Designing a nanobody against nucleoid-associated protein GTN53_24590

A methionine stands among acidic side chains on a helix of the bacterial nucleoid-associated protein GTN53_24590, giving the site a greasy patch with a negatively charged rim. Nothing here rests on binding measurements; every structure and outcome is computed.

Target sequence: MAKMPNMNQIMKMAQDMSRKMEEQMDAIEVEGNAGGGMVKVTMNGHKNVLGVEISKEVVDPEDIEMLQDLVTAAVNDALAKVDEQMKDSVGLPGGLPGMPDGFPFPGM

Starting nanobody: QVQLVESGGGLVQVGGSLRLSCVVSGSVDSLRAVGWYRQAPGKRREMVADIFGKGKTFYAGSVKGRFTISRDNAKKTSYLQMNNVKPEDTGVYYCRLVYGPSYWGQGTQVTVSS

The two are predicted to dock like this:
């Protein structure tokens, strides 16, 4: 004699868990760096970019590719730090669902 | 697919010099952004030197004035010239294309002896 689960209770539990996870993700904030700190990217646990800081020393109209590469490197550094910090802060076994364990990131 | 192969590591005496090479192969058009990193036993990888764009370089403070990064786009090769080496320079040296986290080499061991 099996009882069907209450779908409203299941949905409420799922919504509460999702909201709590989003709040923890919003609380995480990291800074990615490139070029010895000449480009910095601030990012939250949702991987939203909150800000970009660029030193005038790397803004060269004759070498835009350098600036593009520096920004790319800083974003990738921030993404790696978010992943690292999410494992430490969420407290779930194995970190975030679907995140590969042991993936090496530069500058960890 | 991109592959990076480091070479030139080995045993070097304190105060000596060593030149590391990083040959990049695969679907890479140019070496516009290359970094060298090192990892000592029990420590995390740390940045050593980067080269970006038209040749702008960045160095860790611990190696500035002693190490020189360069590249040869025709050979798709980056070099790390290590001069006046110290015992703390011992470690595995890696090169990386800094515009992608999956672009790491296998590393080359540098051991500084007195």
């Amino acid at each position: 004699m099996a009882k069907m689960p209450n779908m409203n209770q299941i949905m409420k539990m799922a919504q509460d868990m999702s909201r709590k996870m989003e709040e923890q993700m919003d609380a995480i904030e990291v800074e990615g760096n490139a070029g010895g700190g000449m480009v910095k990217v601030t990012m939250n646990g949702h991987k939203n970019v909150l800000g970009v800081e660029i030193s005038k020393e790397v803004v060269d109209p004759e070498d835009i590719e350098m600036l593009q590469d520096l920004v790319t490197a800083a974003v990738n550094d921030a993404l790696a730090k978010v992943d690292e910090q999410m494992k430490d802060s969420v407290g779930l076994p194995g970190g975030l669902p679907g995140m590969p364990d042991g993936f090496p990131f530069p500058g960890m | 697919q991109v592959q990076l192969v480091e070479s030139g590591g080995g045993l070097v005496q304190v105060g000596g010099s060593l030149r590391l090479s990083c040959v990049v192969s695969g679907s890479v058009d140019s070496l516009r952004a290359v970094g060298w990193y090192r990892q000592a036993p029990g420590k995390r990888r740390e940045m050593v030197a980067d080269i970006f764009g038209k040749g702008k370089t960045f160095y860790a403070g611990s190696v500035k004035g002693r190490f020189t990064i360069s590249r040869d786009n025709a050979k798709k090769t980056s070099y790390l010239q290590m001069n006046n080496v110290k015992p703390e320079d011992t470690g595995v040296y890696y090169c990386r294309l800094v515009y992608g986290p999956s672009y790491w080499g296998q590393g080359t061991q540098v051991t500084v002896s007195s």

That methionine is the target's M66, flanked by E62, D63, E65, D69 and L70. Numbering runs sequentially along each chain rather than following an antibody scheme. Each candidate is made from, and compared with, the reference, meaning the best design so far. Mutations are always in the binder.

Problem. G53, in CDR2, grazes the target's D63 and M66. Would the G53→Y variant be expected to bind less well than the starting design?

Solution. Yes, weaker binding is predicted. No reliable pose emerges, perhaps because a ring cannot fit where glycine lies so near the helix.

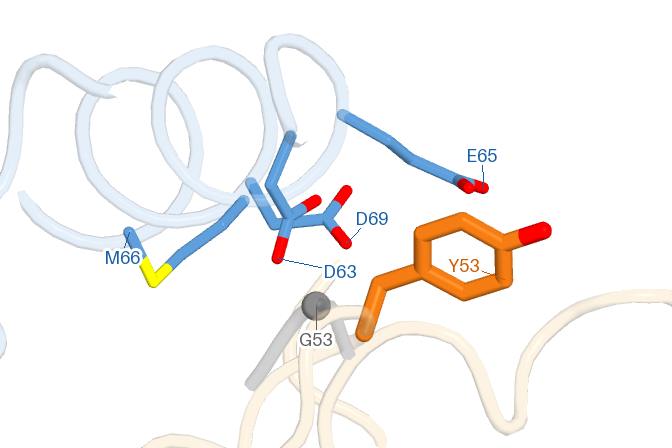
G53→Y overlaid on the reference pose near target D63, E65, M66 and D69, with the old side chain gray, the new one orange and target residues blue. The close-ups each come from a single predicted structure, whose polar contacts are dashed; the discussion ignores those that don't recur across predictions.

Problem. R32 (CDR1) forms salt bridges with target E65 and D69. In CDR2, F52 touches target M66, D69 and L70, K56 touches M66, and F58 covers G35, M38, V58 and L70. Does R32→Y + F52→R + K56→R + F58→W render the binder less effective?

Solution. Yes, less effective, by prediction, and its placement is uncertain. Lost salt bridges or a charge beside nonpolar residues could be responsible, but the mutations cannot be judged separately.

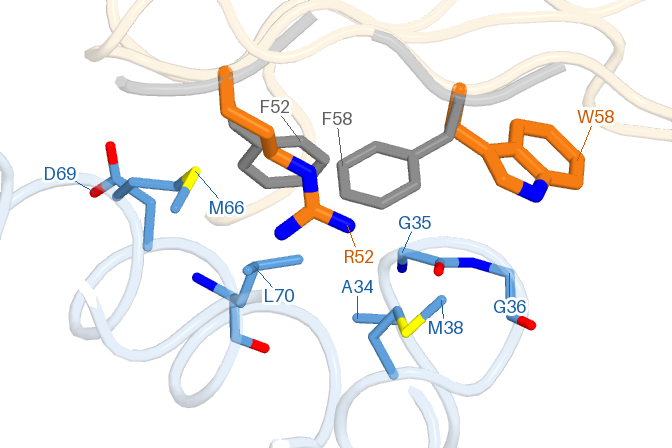
F58→W and F52→R overlaid on the reference pose near target G35, M38, M66, D69 and L70.

Problem. R32 and F58 sit as before. K54 (CDR2) hydrogen-bonds to target E62's backbone and to D63, while Y99 (CDR3) skims D69. How would you describe the impact of R32→Y + K54→Y + F58→Y + Y99→N on predicted binding?

Solution. Negative, most likely. The complex cannot be modelled with confidence, and removing two positive charges opposite an acidic surface is a plausible cause.

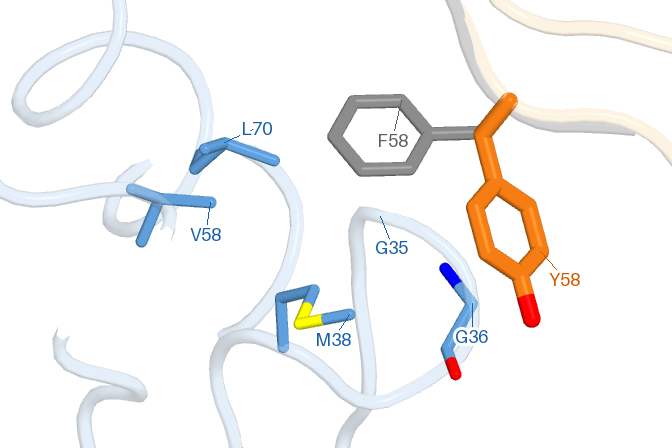
F58→Y overlaid on the reference pose near target G35, M38, V58 and L70.

Problem. F58 rests on the target's G35, M38, V58 and L70. Would F58→N alone be expected to give weaker binding?

Solution. Yes, weaker binding is predicted, with no dependable pose. A small polar amide is probably a poor partner for this nonpolar patch.

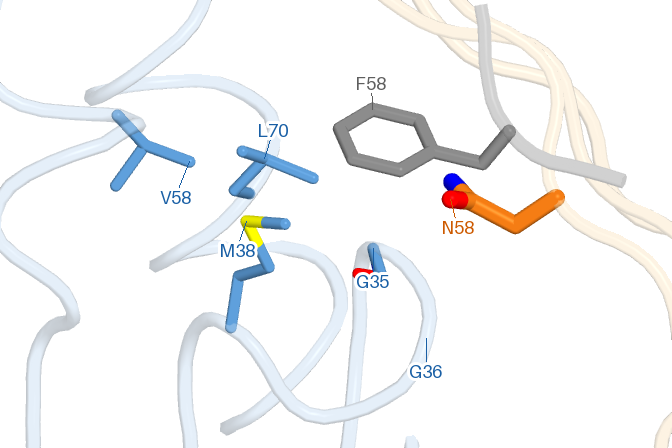
F58→N near target G35, M38, V58 and L70.

Problem. F52 lies against target M66, D69 and L70. Does F52→M render the binder less effective?

Solution. No, it is predicted to be far more effective and becomes the reference. M52 keeps target M66 and L70 as the pose shifts. Binder M47 gains target G36, D50 hydrogen-bonds to G35's backbone, and F58 reaches M66, although R32's packing on D69 and K54's hydrogen bond to D63 go. A flexible nonpolar chain may let this particular set of neighbors settle better.

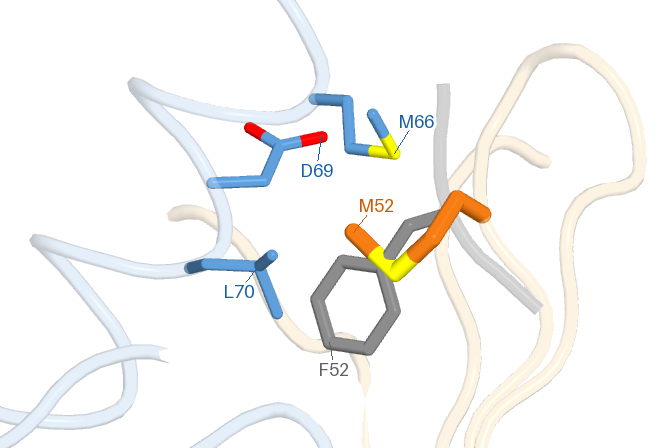
F52→M near target M66, D69 and L70.

Problem. D29, in CDR1, has no lasting contact with the target. How would you describe the predicted impact of D29→F?

Solution. Strongly negative, most likely, and the pose becomes unreliable. Contacts do not explain this; the loop's shape may be disturbed.

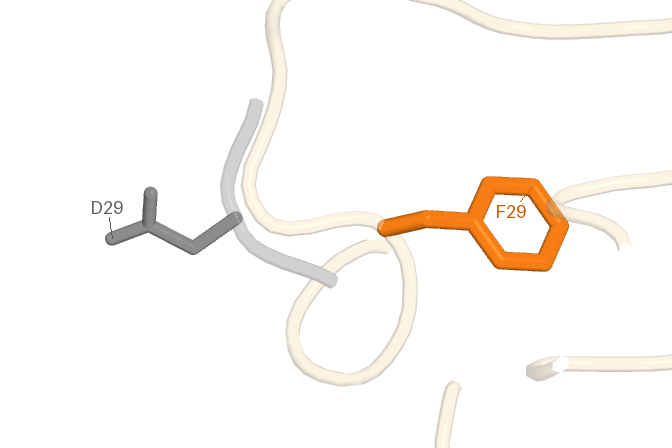
D29→F overlaid on the reference pose, with no target residue close enough to draw.

Problem. R32 pairs with target E65 and D69, and K54 contacts E62 and D63. In CDR3, V98 touches target D69, and Y99 brushes D69 and T72. Would the R32→K + K54→Y + V98→I + Y99→K variant be expected to bind less well?

Solution. Yes, much weaker binding is predicted, without a trustworthy pose. Keeping a positive charge at 32 is not enough in this combination, though any of the mutations could be at fault.

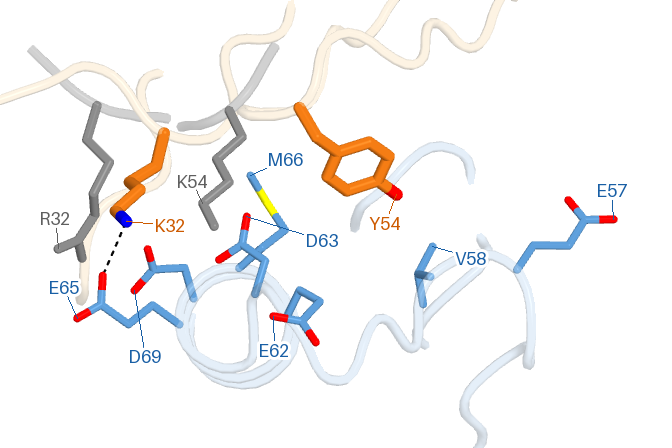
R32→K and K54→Y near target E62, D63, E65 and D69.

Problem. A33 (CDR1) touches target D69, and F58 covers the patch around M38 and L70. G53 lightly meets target E65, as S102 (CDR3) does N76. Does A33→I + G53→S + F58→K + S102→R render the binder less effective?

Solution. Yes, far less effective in the prediction, with no clear placement. Lysine on the nonpolar patch is one suspect, and crowding at 33 or 53 another.

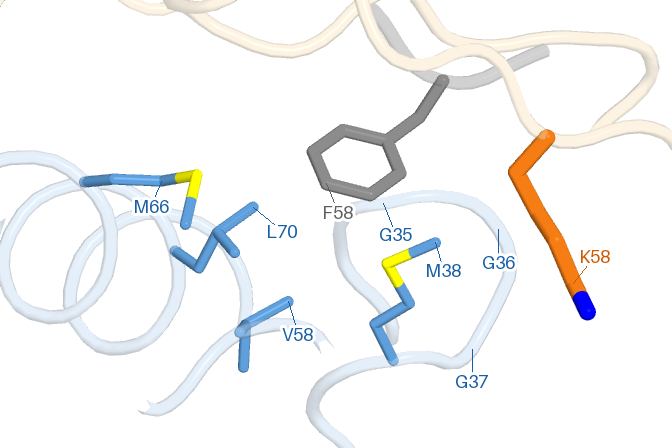
F58→K near target G35, M38, V58, M66 and L70.

Problem. V28 (CDR1) and G55 (CDR2) make no steady contact, M52 touches target M66 and L70, and S102 grazes N76. How would you describe the predicted impact of V28→I + M52→F + G55→N + S102→M?

Solution. Strongly negative, most likely. I28 and N55 stay clear of the target, and M102 only skims N76. In a shifted pose, F52 trades target M66 for D69 and A73 while keeping L70. Binder D50 loses its bond to target G35, and K54 leaves E62 and D63. This displacement of CDR2 may explain the drop, but no single mutation can be blamed.

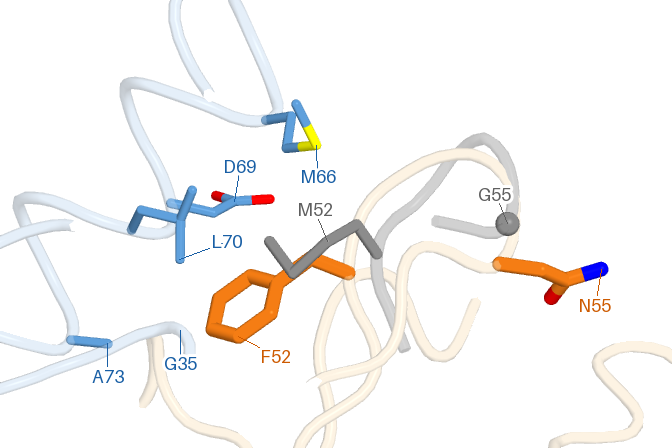
M52→F and G55→N, with target G35, M66, D69, L70 and A73.

Problem. R96, in CDR3, just reaches target N76. Would the R96→K variant be expected to bind less well?

Solution. Yes, weaker binding is predicted. K96 makes no steady contact. Binder M52 and G53 gain target D69 and V98 moves from D69 to T72, but K54 loses E62 and D63. The charge is unchanged, so arginine's reach or shape may matter.

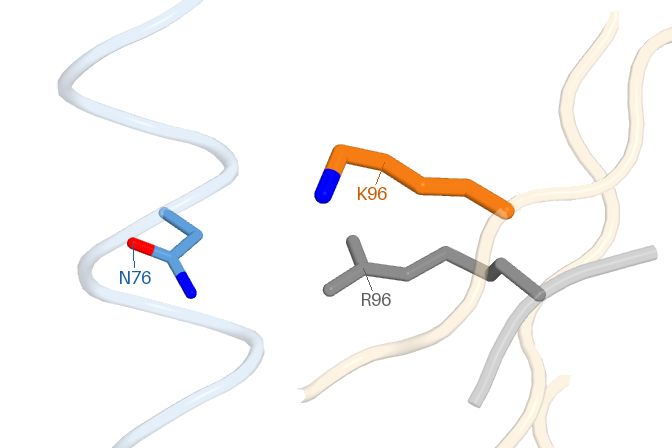
R96→K near target N76.

Problem. R32 lies against target E65 and forms salt bridges with both E65 and D69. Does R32→F render the binder less effective?

Solution. Yes, it is expected to be far less effective, and no credible pose remains. This isolates position 32: a neutral ring cannot pair with carboxylates, so the lost salt bridges are the likely cause.

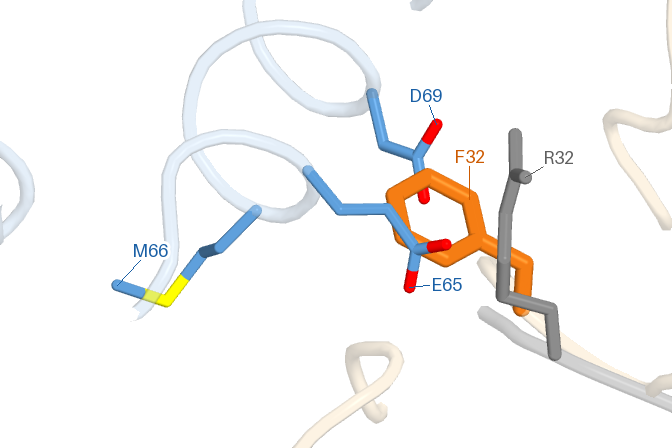
R32→F overlaid on the reference pose near target E65, M66 and D69.

Problem. R32 and K54 meet the target's acidic rim, K56 rests on its M66, and S102 brushes its N76. How would you describe the predicted impact of R32→A + K54→F + K56→R + S102→Y?

Solution. Strongly negative, most likely, with the binder's position unresolved. Stripping two positive charges from beside the rim could suffice, though neither loss is isolated here.

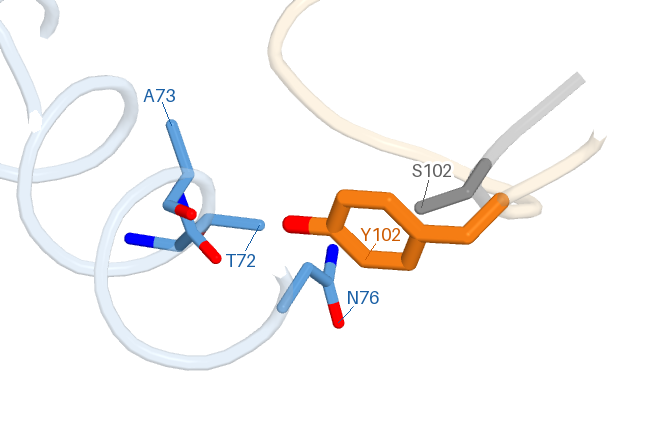
S102→Y overlaid on the reference pose near target T72, A73 and N76.

Problem. Y99 makes only glancing contact with target D69 and T72. Would the Y99→A variant be expected to bind less well?

Solution. No; better binding is predicted, and this candidate, carrying M52 and A99, becomes the reference. A99 has no steady contact, and F58 loses target L70. In the framework, however, Y37 hydrogen-bonds to target N33's backbone, while R45 forms a salt bridge with D77 and a backbone hydrogen bond to K81. Removing a bulky, little-used ring may let the framework approach.

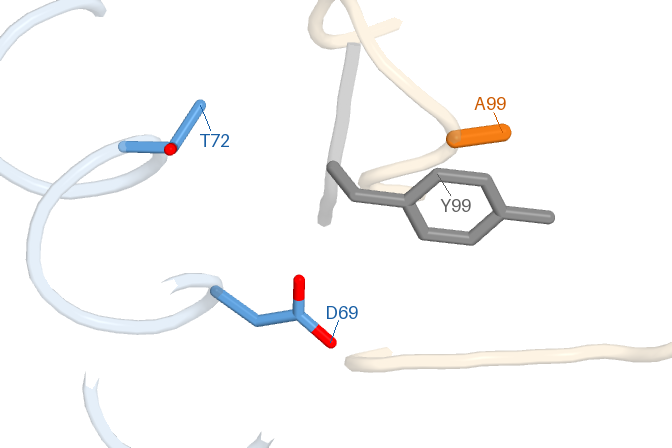
Y99→A near target D69 and T72.

Problem. S102 now sits against target N76 and hydrogen-bonds to it. Does S102→M render the binder less effective?

Solution. Yes, less effective, as modelled. M102 touches target A73 and N76 but has no hydroxyl. In this setting the extra packing apparently fails to repay the lost hydrogen bond.

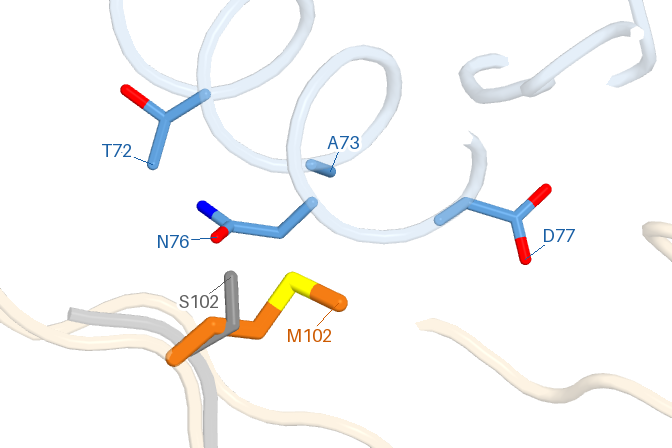
S102→M near target T72, A73, N76 and D77.

Problem. R32 pairs with target E65 and D69, A33 touches D69, D50 (CDR2) hydrogen-bonds to G35's backbone, and G100 (CDR3) skims T72. How would you describe the predicted impact of R32→E + A33→S + D50→Y + G100→I?

Solution. Strongly negative, most likely, and no convincing pose is found. Glutamate at 32 would repel the target's acids, and the bulk at 50 and 100 may also interfere.

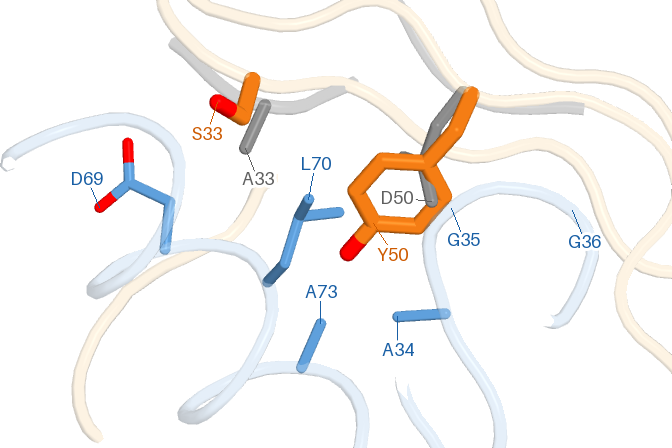
D50→Y and A33→S overlaid on the reference pose near target G35, D69, L70 and A73.

Problem. R96 now rests on target A73. Would the R96→M variant be expected to bind less well?

Solution. Yes, weaker binding is predicted. M96 still touches target A73, and binder Y37, M47 and M52 gain D77, G35 and D69, respectively. However, D50 stops packing on G35, and K56 loses a hydrogen bond to target E57's backbone. Since lysine also falls short, arginine's guanidinium group may help set the pose.

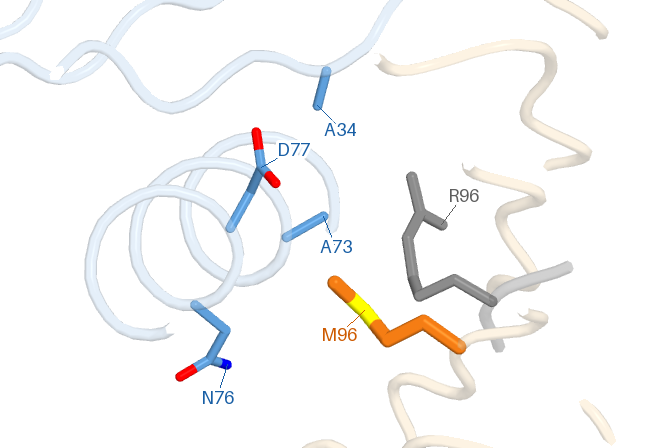
R96→M near target A73, N76 and D77.

Problem. M52 touches target M66 and L70, F58 covers G35, V58 and M66, V98 meets D69, T72 and A73, and S102 hydrogen-bonds to N76. Does M52→F + F58→L + V98→L + S102→M render the binder less effective?

Solution. No, it is predicted to be more effective, and all four mutations enter the reference. The pose shifts: F52 holds target M66 and L70, L58 only brushes the nonpolar patch, L98 touches A73, and M102 meets N76 and D77. Binder R96 hydrogen-bonds to target A73's backbone, G100's backbone bonds to N76, and M47 gains G35, while the Y37 and R45 bonds disappear. F52 and M102 both appear in earlier, lower-ranked candidates, so their value seems to depend on context. The smaller L58 might make room for F52, but nothing isolates that.

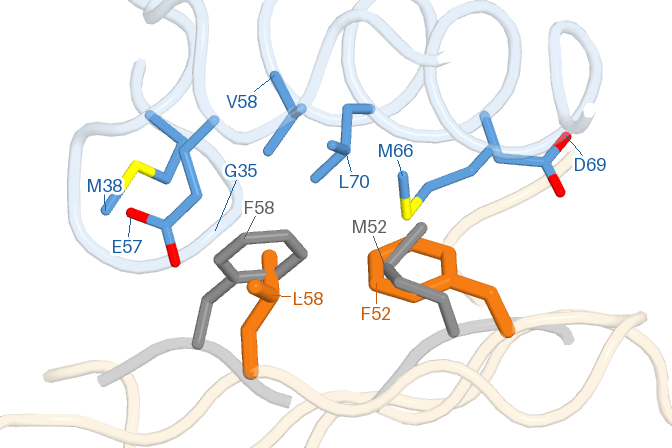
F58→L and M52→F near target G35, M38, V58, M66 and L70.

Problem. D50 grazes target G35 and L70, K54 contacts E62 and D63, K56 rests on M66, and L98 on A73. How would you describe the predicted impact of D50→P + K54→Y + K56→I + L98→T?

Solution. Strongly negative, most likely, with no reliable pose. Proline may distort the start of CDR2, and losing both lysines probably reduces attraction to the acidic target.

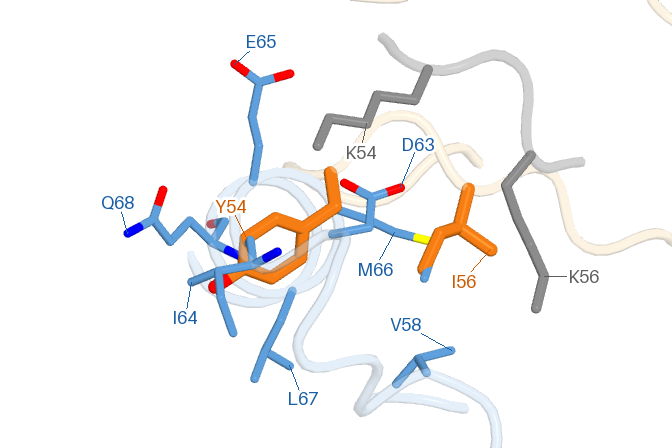
K54→Y and K56→I overlaid on the reference pose near target V58, D63, E65 and M66.

The best design overall carries F58→L + V98→L + Y99→A + S102→M, with position 52 back to phenylalanine. It is predicted to bind far better than the start, and its interface is modelled with confidence.

Final nanobody: QVQLVESGGGLVQVGGSLRLSCVVSGSVDSLRAVGWYRQAPGKRREMVADIFGKGKTLYAGSVKGRFTISRDNAKKTSYLQMNNVKPEDTGVYYCRLLAGPMYWGQGTQVTVSS

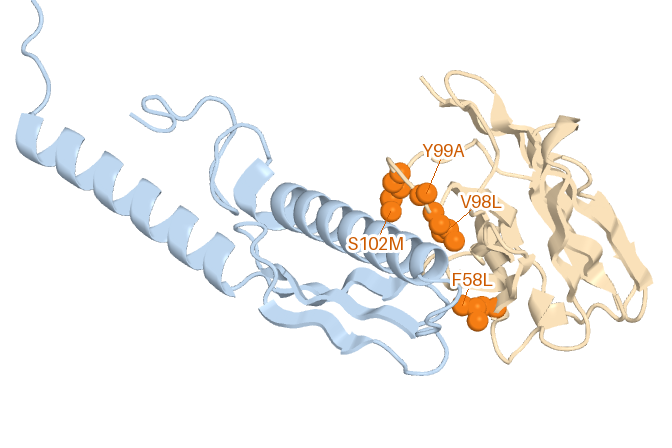
The final complex, with the target pale blue, the binder pale orange and side chains that differ from the start as orange spheres.

The predictions favor positive charge against the target's acidic rim. Binder R32, paired with target E65 and D69, is the clearest case. K54 beside target E62 and D63 also looks worth keeping, though it is never changed alone.

They favor nonpolar side chains in the middle: phenylalanine or methionine at binder 52 against target M66 and L70, phenylalanine or leucine at 58 near M38, and M47 on G35 and G36. The choices at 52 and 58 are best judged together with their neighbors.

Along the target's helix from D69 to D77, the favored CDR3 has arginine at 96, leucine at 98 and a small residue at 99. Position 102 faces target N76, with serine preferred in one setting and methionine accommodated in another.

The predictions disfavor losing the charge at 32, putting a polar residue such as asparagine at 58, swapping R96 for lysine or methionine, and adding rings at 53 or 29, even though 29 makes no steady contact with the target.